# Side-chain replacements in a nanobody designed against ADP-ribosyl-(dinitrogen reductase) hydrolase

The starting design is a 114-residue nanobody (VHH) modelled against a Pseudomonadota ADP-ribosyl-(dinitrogen reductase) hydrolase, mainly along an extended target loop. All structures and outcomes here are computed, not measured.

Target sequence: MAIIISPGIAKKLAEKHGVRPEEVGQCFANRTGKYLLDTRAKHLTNPITRWFISETDQGRKLKVAFIPEGGDTFIRSAFEPDTNEISIYSKYGT

Starting design: QVQLQESGGGLVQAGGSLRLSCAASGSISSISGMGWYRQAPGKQREFVAISVGRFTSYAGSVKGRFTISRDNAKNTVYLQMNSLEPEDTAVYYCNVALDDTDYWGQGTQVTVSA

Folding the sequences together gives this model.
């Protein structure tokens, strides 16, 4: 079981969001809530994307999105969530 | 350890209707979502519809023609397909999303003739 971050995704995380791959791993390790399904019409994938909100070891709050496949975890994105996303996760993911 | 049983496929003329069913059994107490995907010959499997709690979502190509519904007491999801078109021809797969695992049915063929 591995967390997979493609070179293209890693570049986007760094350049657009200032997120390092180690922070993604920390969010999985520190997760206390559930995985939610991303049902937004423009974000539908095969299989459907999961997401959650967790914290890095330094307390940075990140929304992490991934696709599970073959026992591995393929990262789609990771960035600081807005207040709406935090509210949704608090209601459905905790 | 989730088993899925699909039914309801078949051959239908354009403009017709079909209703697909998929029942889930086994270790099903934590099902997050139930839905439908389809795969036409020579194409990748694509999303059709999903039901998660009280929320539903549809692929743009089927919105307004297909309706997903769910009977949680029976752990069964349905896809009502109306105004079928030849481009809806595909194998339709039931999907159950359970935490970080996906389960898939064996598929049921839907063929829409002109």
């Amino acid at each position: 079981m591995a967390i997979i971050i493609s070179p293209g995704i890693a570049k986007k995380l760094a350049e657009k969001h200032g997120v390092r791959p180690e922070e993604v791993g920390q969010c999985f390790a520190n997760r206390t809530g559930k995985y939610l399904l991303d049902t937004r019409a423009k974000h539908l994938t095969n299989p459907i994307t999961r997401w959650f909100i967790s914290e890095t070891d330094q307390g940075r709050k990140l929304k992490v999105a991934f696709i599970p496949e073959g026992g591995d975890t393929f990262i789609r994105s990771a960035f600081e969530p807005d207040t709406n996303e935090i509210s949704i996760y608090s209601k459905y993911g905790t | 350890q989730v088993q899925l049983q699909e039914s309801g496929g078949g051959l239908v003329q354009a403009g017709g209707s079909l209703r697909l069913s998929c029942a889930a059994s086994g270790s099903i107490s934590s099902i997050s979502g139930m839905g439908w995907y389809r795969q036409a010959p020579g194409k990748q499997r694509e999303f059709v519809a999903i039901s998660v709690g009280r929320f539903t979502s549809y692929a743009g190509s089927v919105k307004g023609r297909f309706t997903i519904s769910r009977d949680n007491a029976k752990n069964t999801v349905y896809l009502q397909m109306n105004s079928l078109e030849p481009e809806d021809t595909a194998v339709y797969y039931c999907n159950v999303a359970l935490d970080d695992t996906d389960y898939w049915g064996q598929g049921t063929q839907v063929t829409v003739s002109a």

Numbering runs sequentially along each chain, without an antibody scheme. The binder's framework residues Y37, R45 and F47 meet the target's L44–I48 stretch. In CDR1, S32 touches target L37. In CDR2, I50 and V52 lie against target I48, L37 and T39, while S57 hydrogen-bonds to the T39 backbone. CDR3 covers target Y35, L37 and P47, makes backbone hydrogen bonds to target R50, and pairs D102 with that arginine in a salt bridge.

Each trial makes replacements in the binder and is compared with the parent sequence, the best design up to that point.

## Trial 1

The R54K, F55L and D100E replacements are predicted to be about neutral for affinity. In CDR2, position 54 has no stable target contact either way, and L55 only grazes target T39. In CDR3, E100 rests on target Y35 as the aspartate does, suggesting room for a longer acid. The parent sequence stands.

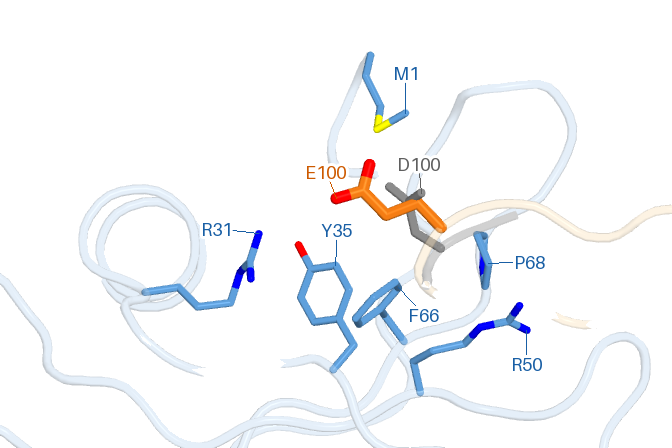
Binder D100E near target Y35, R50 and F66, with the old side chain gray, the new one orange and target residues blue. Each close-up shows one of several predicted models, with close polar atoms joined by dashes; a bond that most other predictions lack is treated as absent in the text.

## Trial 2

In the computational screen, S32N, L98N and D99E are predicted to weaken binding greatly. The parent's S32 touches target L37, L98 grazes target R50, and D99 contacts both Y35 and R50. The variant cannot be placed reliably, so the cause is unresolved and the replacements are dropped.

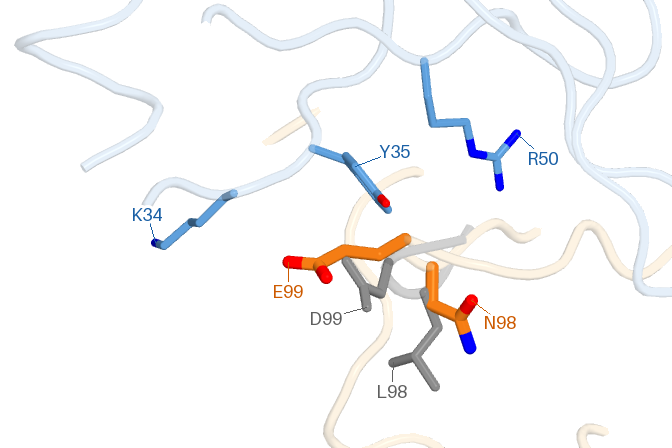
Binder D99E and L98N near target K34, Y35 and R50.

## Trial 3

With S57D and D100N, predicted binding comes out far weaker than for the parent sequence, which stays. No dependable pose emerges. The first replacement swaps a hydroxyl for a carboxylate, which cannot donate a hydrogen bond, beside the target's T39 backbone. The second removes a charge next to target Y35. Either could be costly.

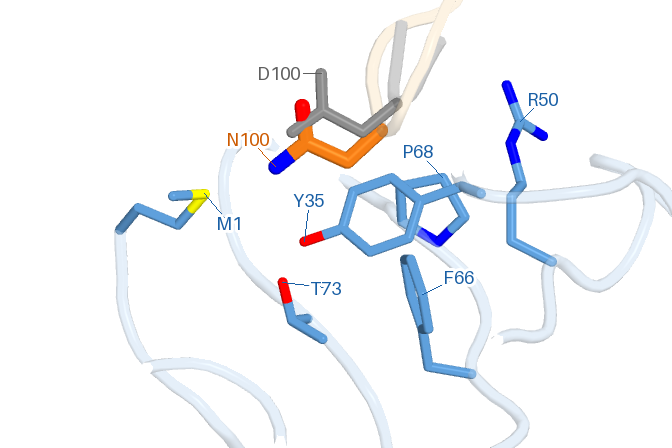
Binder D100N near target Y35, R50 and F66.

## Trial 4

S29D, S57T and D99G merit a look because they are predicted to improve binding. T57 keeps the hydrogen bond to the target's T39 backbone and, with its extra methyl, reaches target A41 and L44. G99 gives up target Y35 but retains the backbone bond to R50, which needs no side chain. D29 makes no lasting contact.

Elsewhere, binder I31 gains target K34 and D100 gains target F66, while S32 leaves target L37. The benefit cannot be assigned to one replacement, and all three enter the parent sequence.

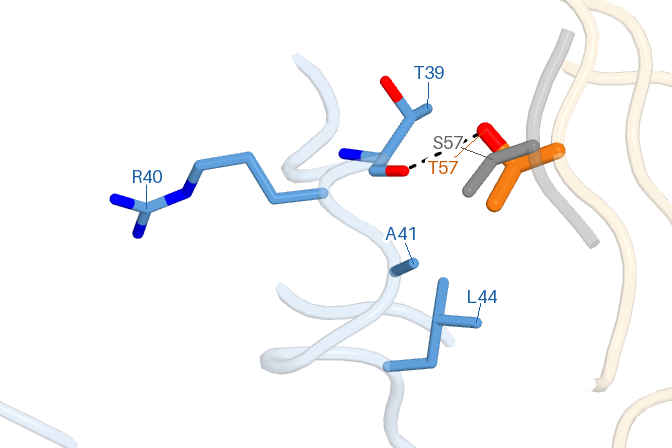
Binder S57T near target T39, A41 and L44.

## Trial 5

The G33R, L98M and D102E replacements sharply reduce predicted affinity. The nanobody adopts a different pose, with R33 against target E22, E102 unfavorably close to that same acid, and M98 without a stable contact. The salt bridge to target R50 is gone. Arginine may be too large for a site where glycine just reaches target L37. The parent is kept.

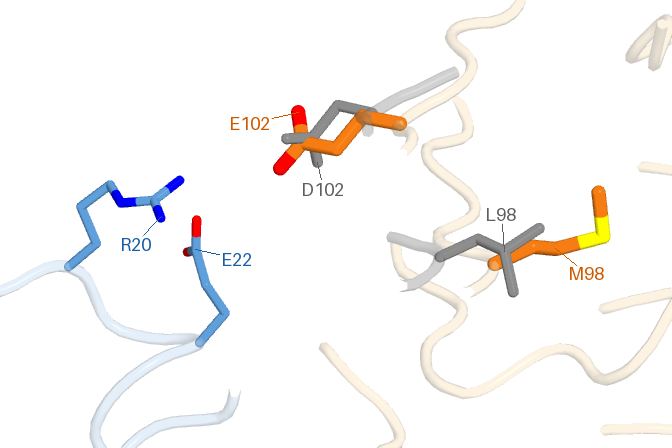
Binder D102E and L98M near target R20 and E22, with the parent overlaid on the variant's pose.

## Trial 6

T57S and L98Q are computed to strengthen binding. S57 preserves the hydrogen bond to the target's T39 backbone and now lies against T39 rather than A41 and L44. Q98, like leucine, only brushes target R50, and binder D100 loses target F66. These contacts do not explain the gain. Both replacements are carried forward.

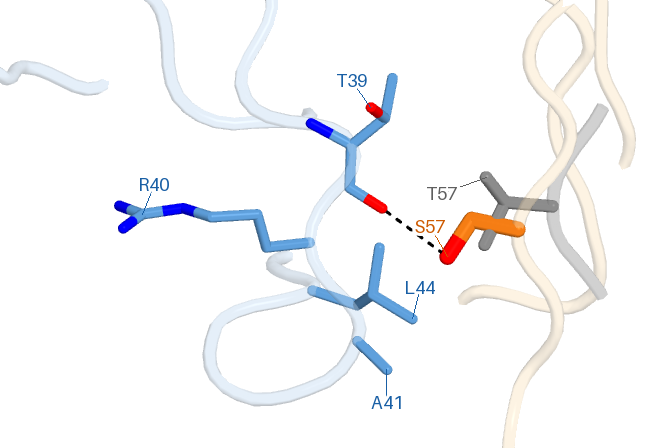
Binder T57S near target T39, A41 and L44.

## Trial 7

With S57F, A59M and A97W, modelled binding is far weaker than for the parent sequence, which is retained. Three small side chains, beside target T39, L44 and L37 respectively, become bulky, and position 57 loses its hydroxyl. Crowding is plausible, although there is no reliable pose to confirm it.

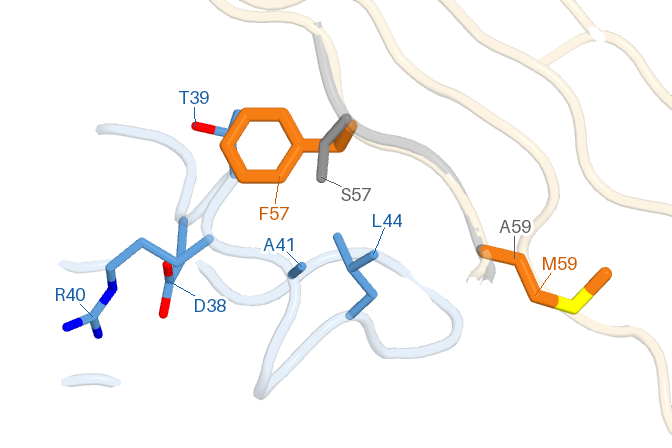
Binder S57F and A59M, overlaid on the parent's pose, near target T39, A41 and L44.

## Trial 8

S57T, A97M and D100I are of interest because they are predicted to impair binding severely. The variant has no well-defined pose. Since T57 is accommodated in trial 4, suspicion falls on the longer side chain at 97, facing target L37, or the loss of the acid at 100, beside target Y35. None is adopted.

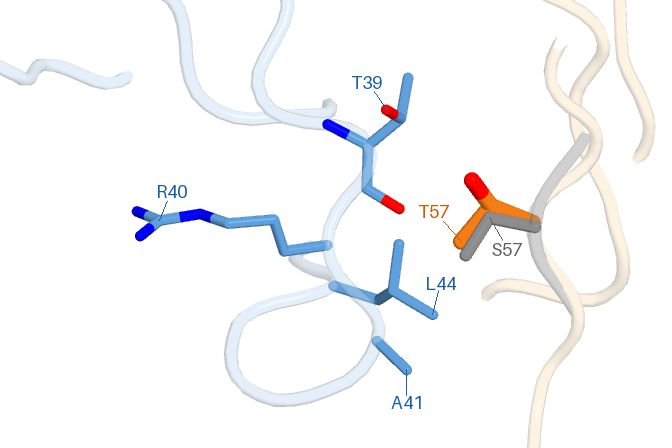
Binder S57T, overlaid on the parent's pose, near target T39, A41 and L44.

## Trial 9

The V52A and S57E replacements lower predicted affinity by a wide margin. A52 scarcely reaches target L37 and T39, which valine covers. E57 touches target A41 but lacks the hydrogen bond to the T39 backbone. Binder I31 also loses target K34 and L36, and binder Y37 its bond to the target's I48 backbone, suggesting that the loosening spreads beyond CDR2. The parent stands.

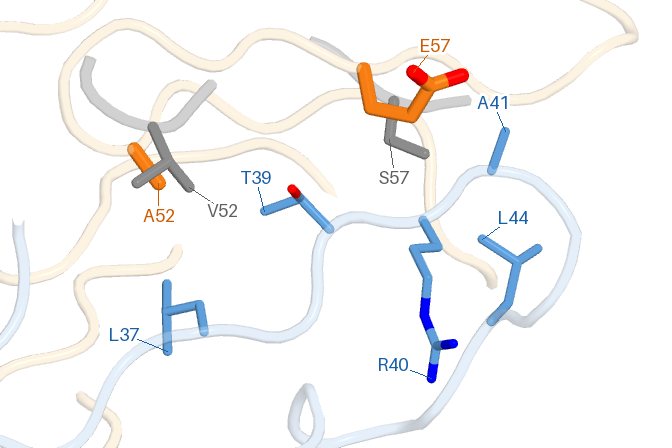
Binder S57E and V52A near target L37, T39 and A41.

## Trial 10

In the screen, I31S, A97M and G99D are predicted to weaken binding markedly, and no trustworthy pose results. Serine removes the hydrophobic bulk that meets target K34 and L36, while methionine again enlarges the residue facing target L37. D99 is present in the starting design, so it seems less likely to be the sole cause. The parent is unchanged.

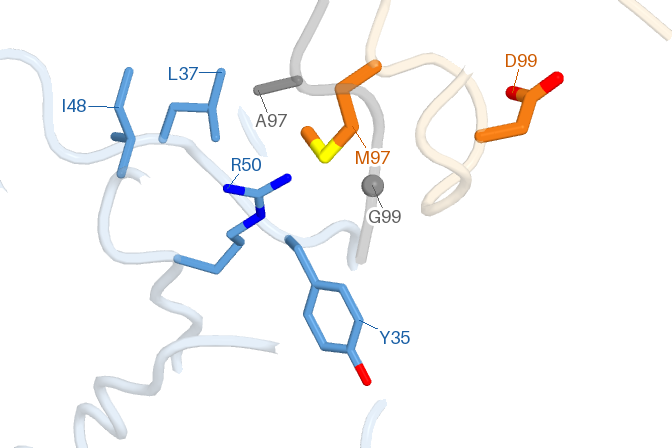
Binder A97M and G99D near target Y35, L37 and R50.

## Trial 11

With F55L, S57T and D102I, predicted binding falls far below that of the parent sequence, which remains. The variant's placement is uncertain. L55 and T57 are each tolerated in earlier trials, which points tentatively to D102I: isoleucine cannot form the salt bridge with target R50.

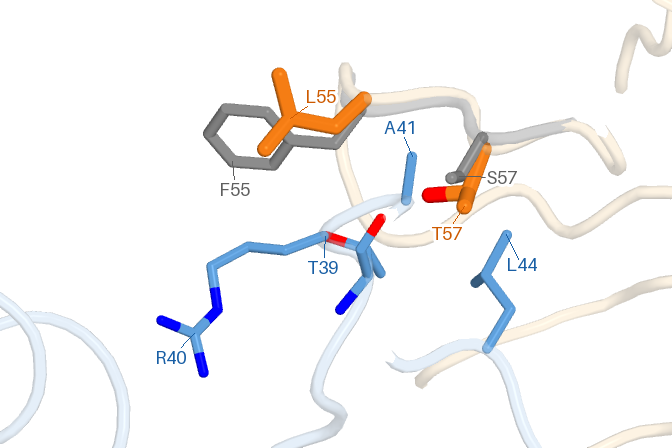
Binder S57T and F55L, overlaid on the parent's pose, near target T39, A41 and L44.

## Trial 12

D100T, T101S and D102S deserve attention because they are expected to impair binding greatly. In the parent, this CDR3 segment contacts target Y35, P47 and R50. The variant, which has no settled pose, loses two acids near that arginine, and small hydroxyl residues probably cannot substitute for their charge. It is set aside.

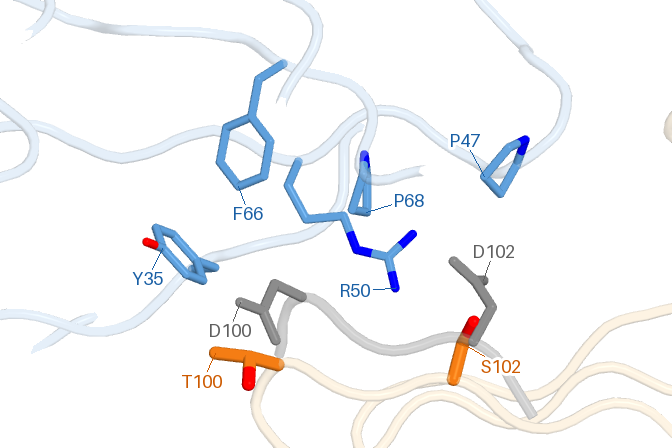
Binder D100T and D102S, overlaid on the parent's pose, near target Y35, P47 and R50.

## Trial 13

The G53L, R54G and S57T replacements enhance predicted affinity. L53 lays a hydrophobic side chain against Y92, in a target helix, where glycine offers nothing. G54 gives up only a glancing contact with that tyrosine. T57 regains target A41 and L44 while keeping its bond to the T39 backbone.

Binder I50 adds target T39, and D100 recovers target F66. Conversely, binder Y37 loses its hydrogen bond to target I48, R45 one to target N46, and D102 its contact with target P47. The added packing may outweigh these losses, though no replacement is isolated. This variant becomes the parent sequence.

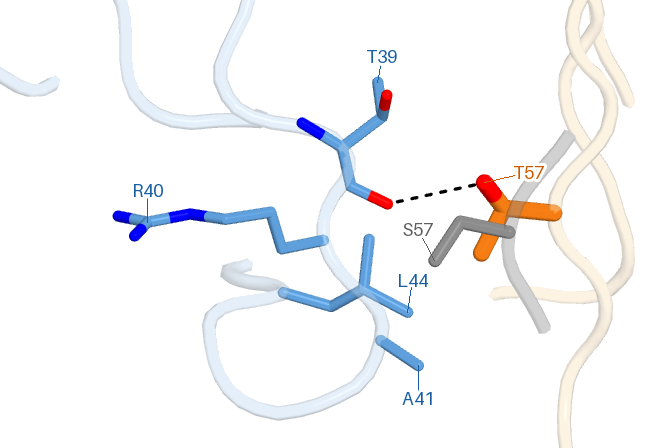
Binder S57T near target T39, A41 and L44.

## Trial 14

D100N and D102L are computed to weaken binding substantially, leaving no reliable pose. The parent's D100 lies against target Y35 and F66, and D102 pairs with target R50. Asparagine and leucine roughly preserve aspartate's shape, so the result suggests that charge matters at one or both sites. The parent is retained.

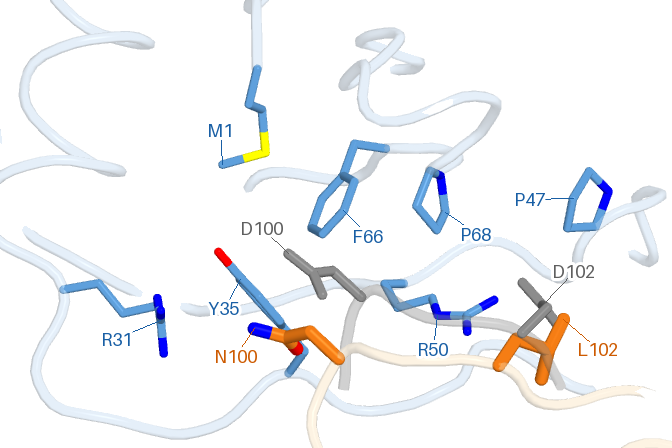
Binder D100N and D102L, overlaid on the parent's pose, near target Y35, R50 and F66.

## Trial 15

With L53V, G99V and D100I, modelled binding is much weaker than for the parent sequence, which stays. The pose is unresolved. Valine shortens the side chain reaching target Y92, while β-branched residues at 99 and 100 may constrain CDR3 where its backbone bonds to target R50. The acid at 100 is also lost.

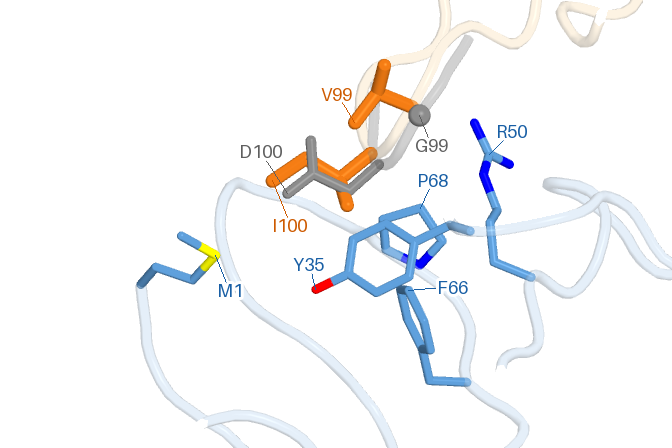
Binder D100I and G99V near target Y35, R50 and F66.

## Trial 16

I31Y, T57S and G99I are worth examining because they are predicted to impair binding strongly. Y31 keeps target K34 and L36 and adds hydrogen bonds to K34 and the Y92 backbone. S57 holds target T39 but releases A41 and L44. I99 keeps the backbone bond to target R50 and settles against Y35, while binder D100 loses both Y35 and F66.

Displacement of D100 may outweigh the new bonds, but the contacts give no firm explanation. The parent stands.

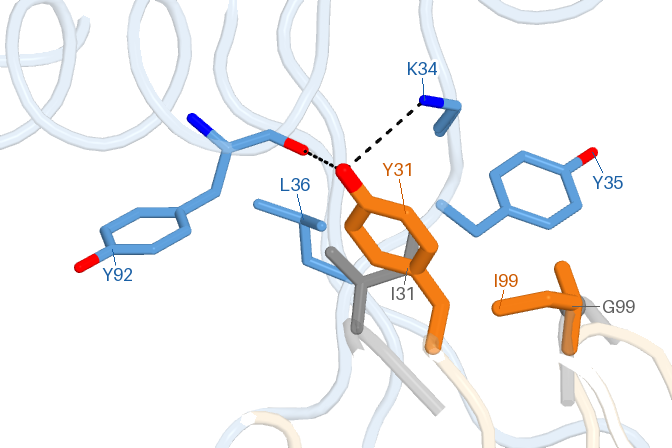
Binder I31Y and G99I near target K34, Y35, L36 and Y92.

## Trial 17

The G33S and A97P replacements greatly reduce predicted affinity. S33, like glycine, only skims target L37, and P97 touches target I48 as well as L37. Binder Y37 and D102 regain target T45 and P47, but I31 loses target K34 and L36, and I50 loses target T39. Extra bulk near target L37 may shift the binder's seating. Neither replacement is kept.

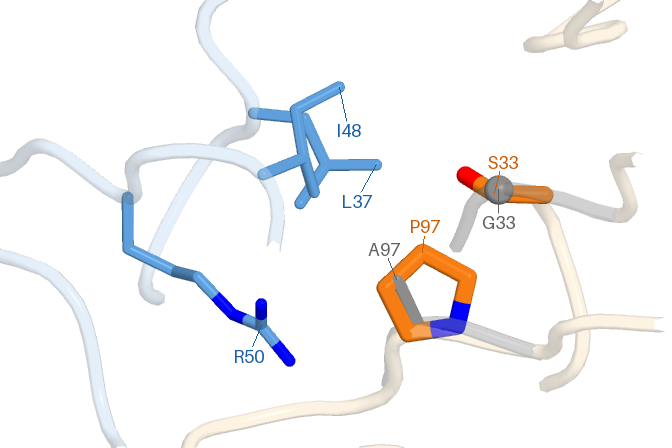
Binder A97P and G33S near target L37, I48 and R50.

## Trial 18

In the screen, L53S and T57N are predicted to weaken binding. S53 no longer holds target Y92. N57 preserves the bond to the target's T39 backbone and the L44 contact but loses A41. Binder D100 leaves target F66, while Y37 and D102 regain target T45 and P47. Reduced hydrophobic packing is a plausible cause, and the parent remains.

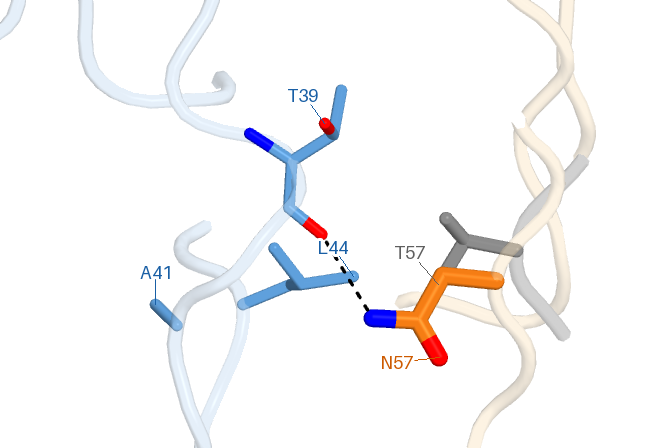
Binder T57N near target T39, A41 and L44.

## Trial 19

With T57M and D102S, predicted binding comes out far weaker than for the parent sequence, which is kept. No credible pose is found. Methionine lacks the hydroxyl that suits the target's T39 backbone, and serine lacks the charge that pairs with target R50, so either could be responsible.

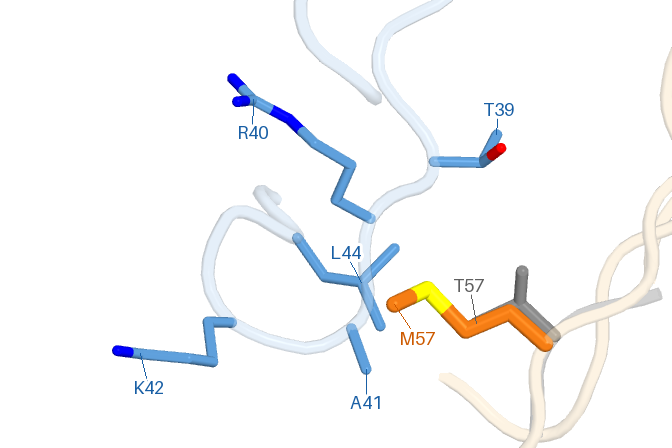
Binder T57M, overlaid on the parent's pose, near target T39, A41 and L44.

## Final design and target preferences

The best design is the trial 13 variant, which differs from the start by S29D, G53L, R54G, S57T, L98Q and D99G. It is predicted to bind far better than the starting design, and its interface is modelled with confidence.

Final design: QVQLQESGGGLVQAGGSLRLSCAASGSIDSISGMGWYRQAPGKQREFVAISVLGFTTYAGSVKGRFTISRDNAKNTVYLQMNSLEPEDTAVYYCNVAQGDTDYWGQGTQVTVSA

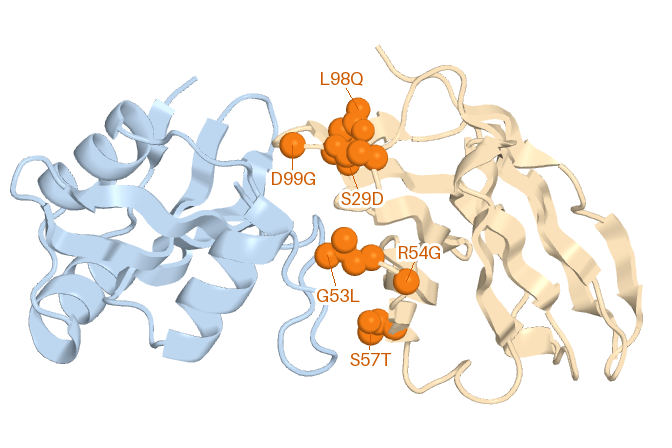
The final complex, with the target pale blue, the binder pale orange and side chains that differ from the start as orange spheres.

Because every trial combines replacements, preferences at single positions are inferences. The predictions favor hydrophobic coverage of the target's loop and nearby helix: binder I31 on target K34 and L36, I50 on T39 and I48, V52 on T39, and L53 on Y92. The framework's Y37, R45 and F47, never varied, hold target N46 and L44.

At binder position 57, they favor serine or threonine, small hydroxyl residues that bond to the target's T39 backbone. In CDR3, they favor G99 and T101 making backbone bonds to target R50, an acid at 100 against target Y35 and F66, and aspartate at 102 for the R50 salt bridge.

They disfavor bulky or acidic residues at 57, enlargement of G33 or A97 beside target L37, branched hydrophobic residues at 99, and removal of either CDR3 acid at 100 or 102. New contacts appear to be of little value when they displace these existing ones.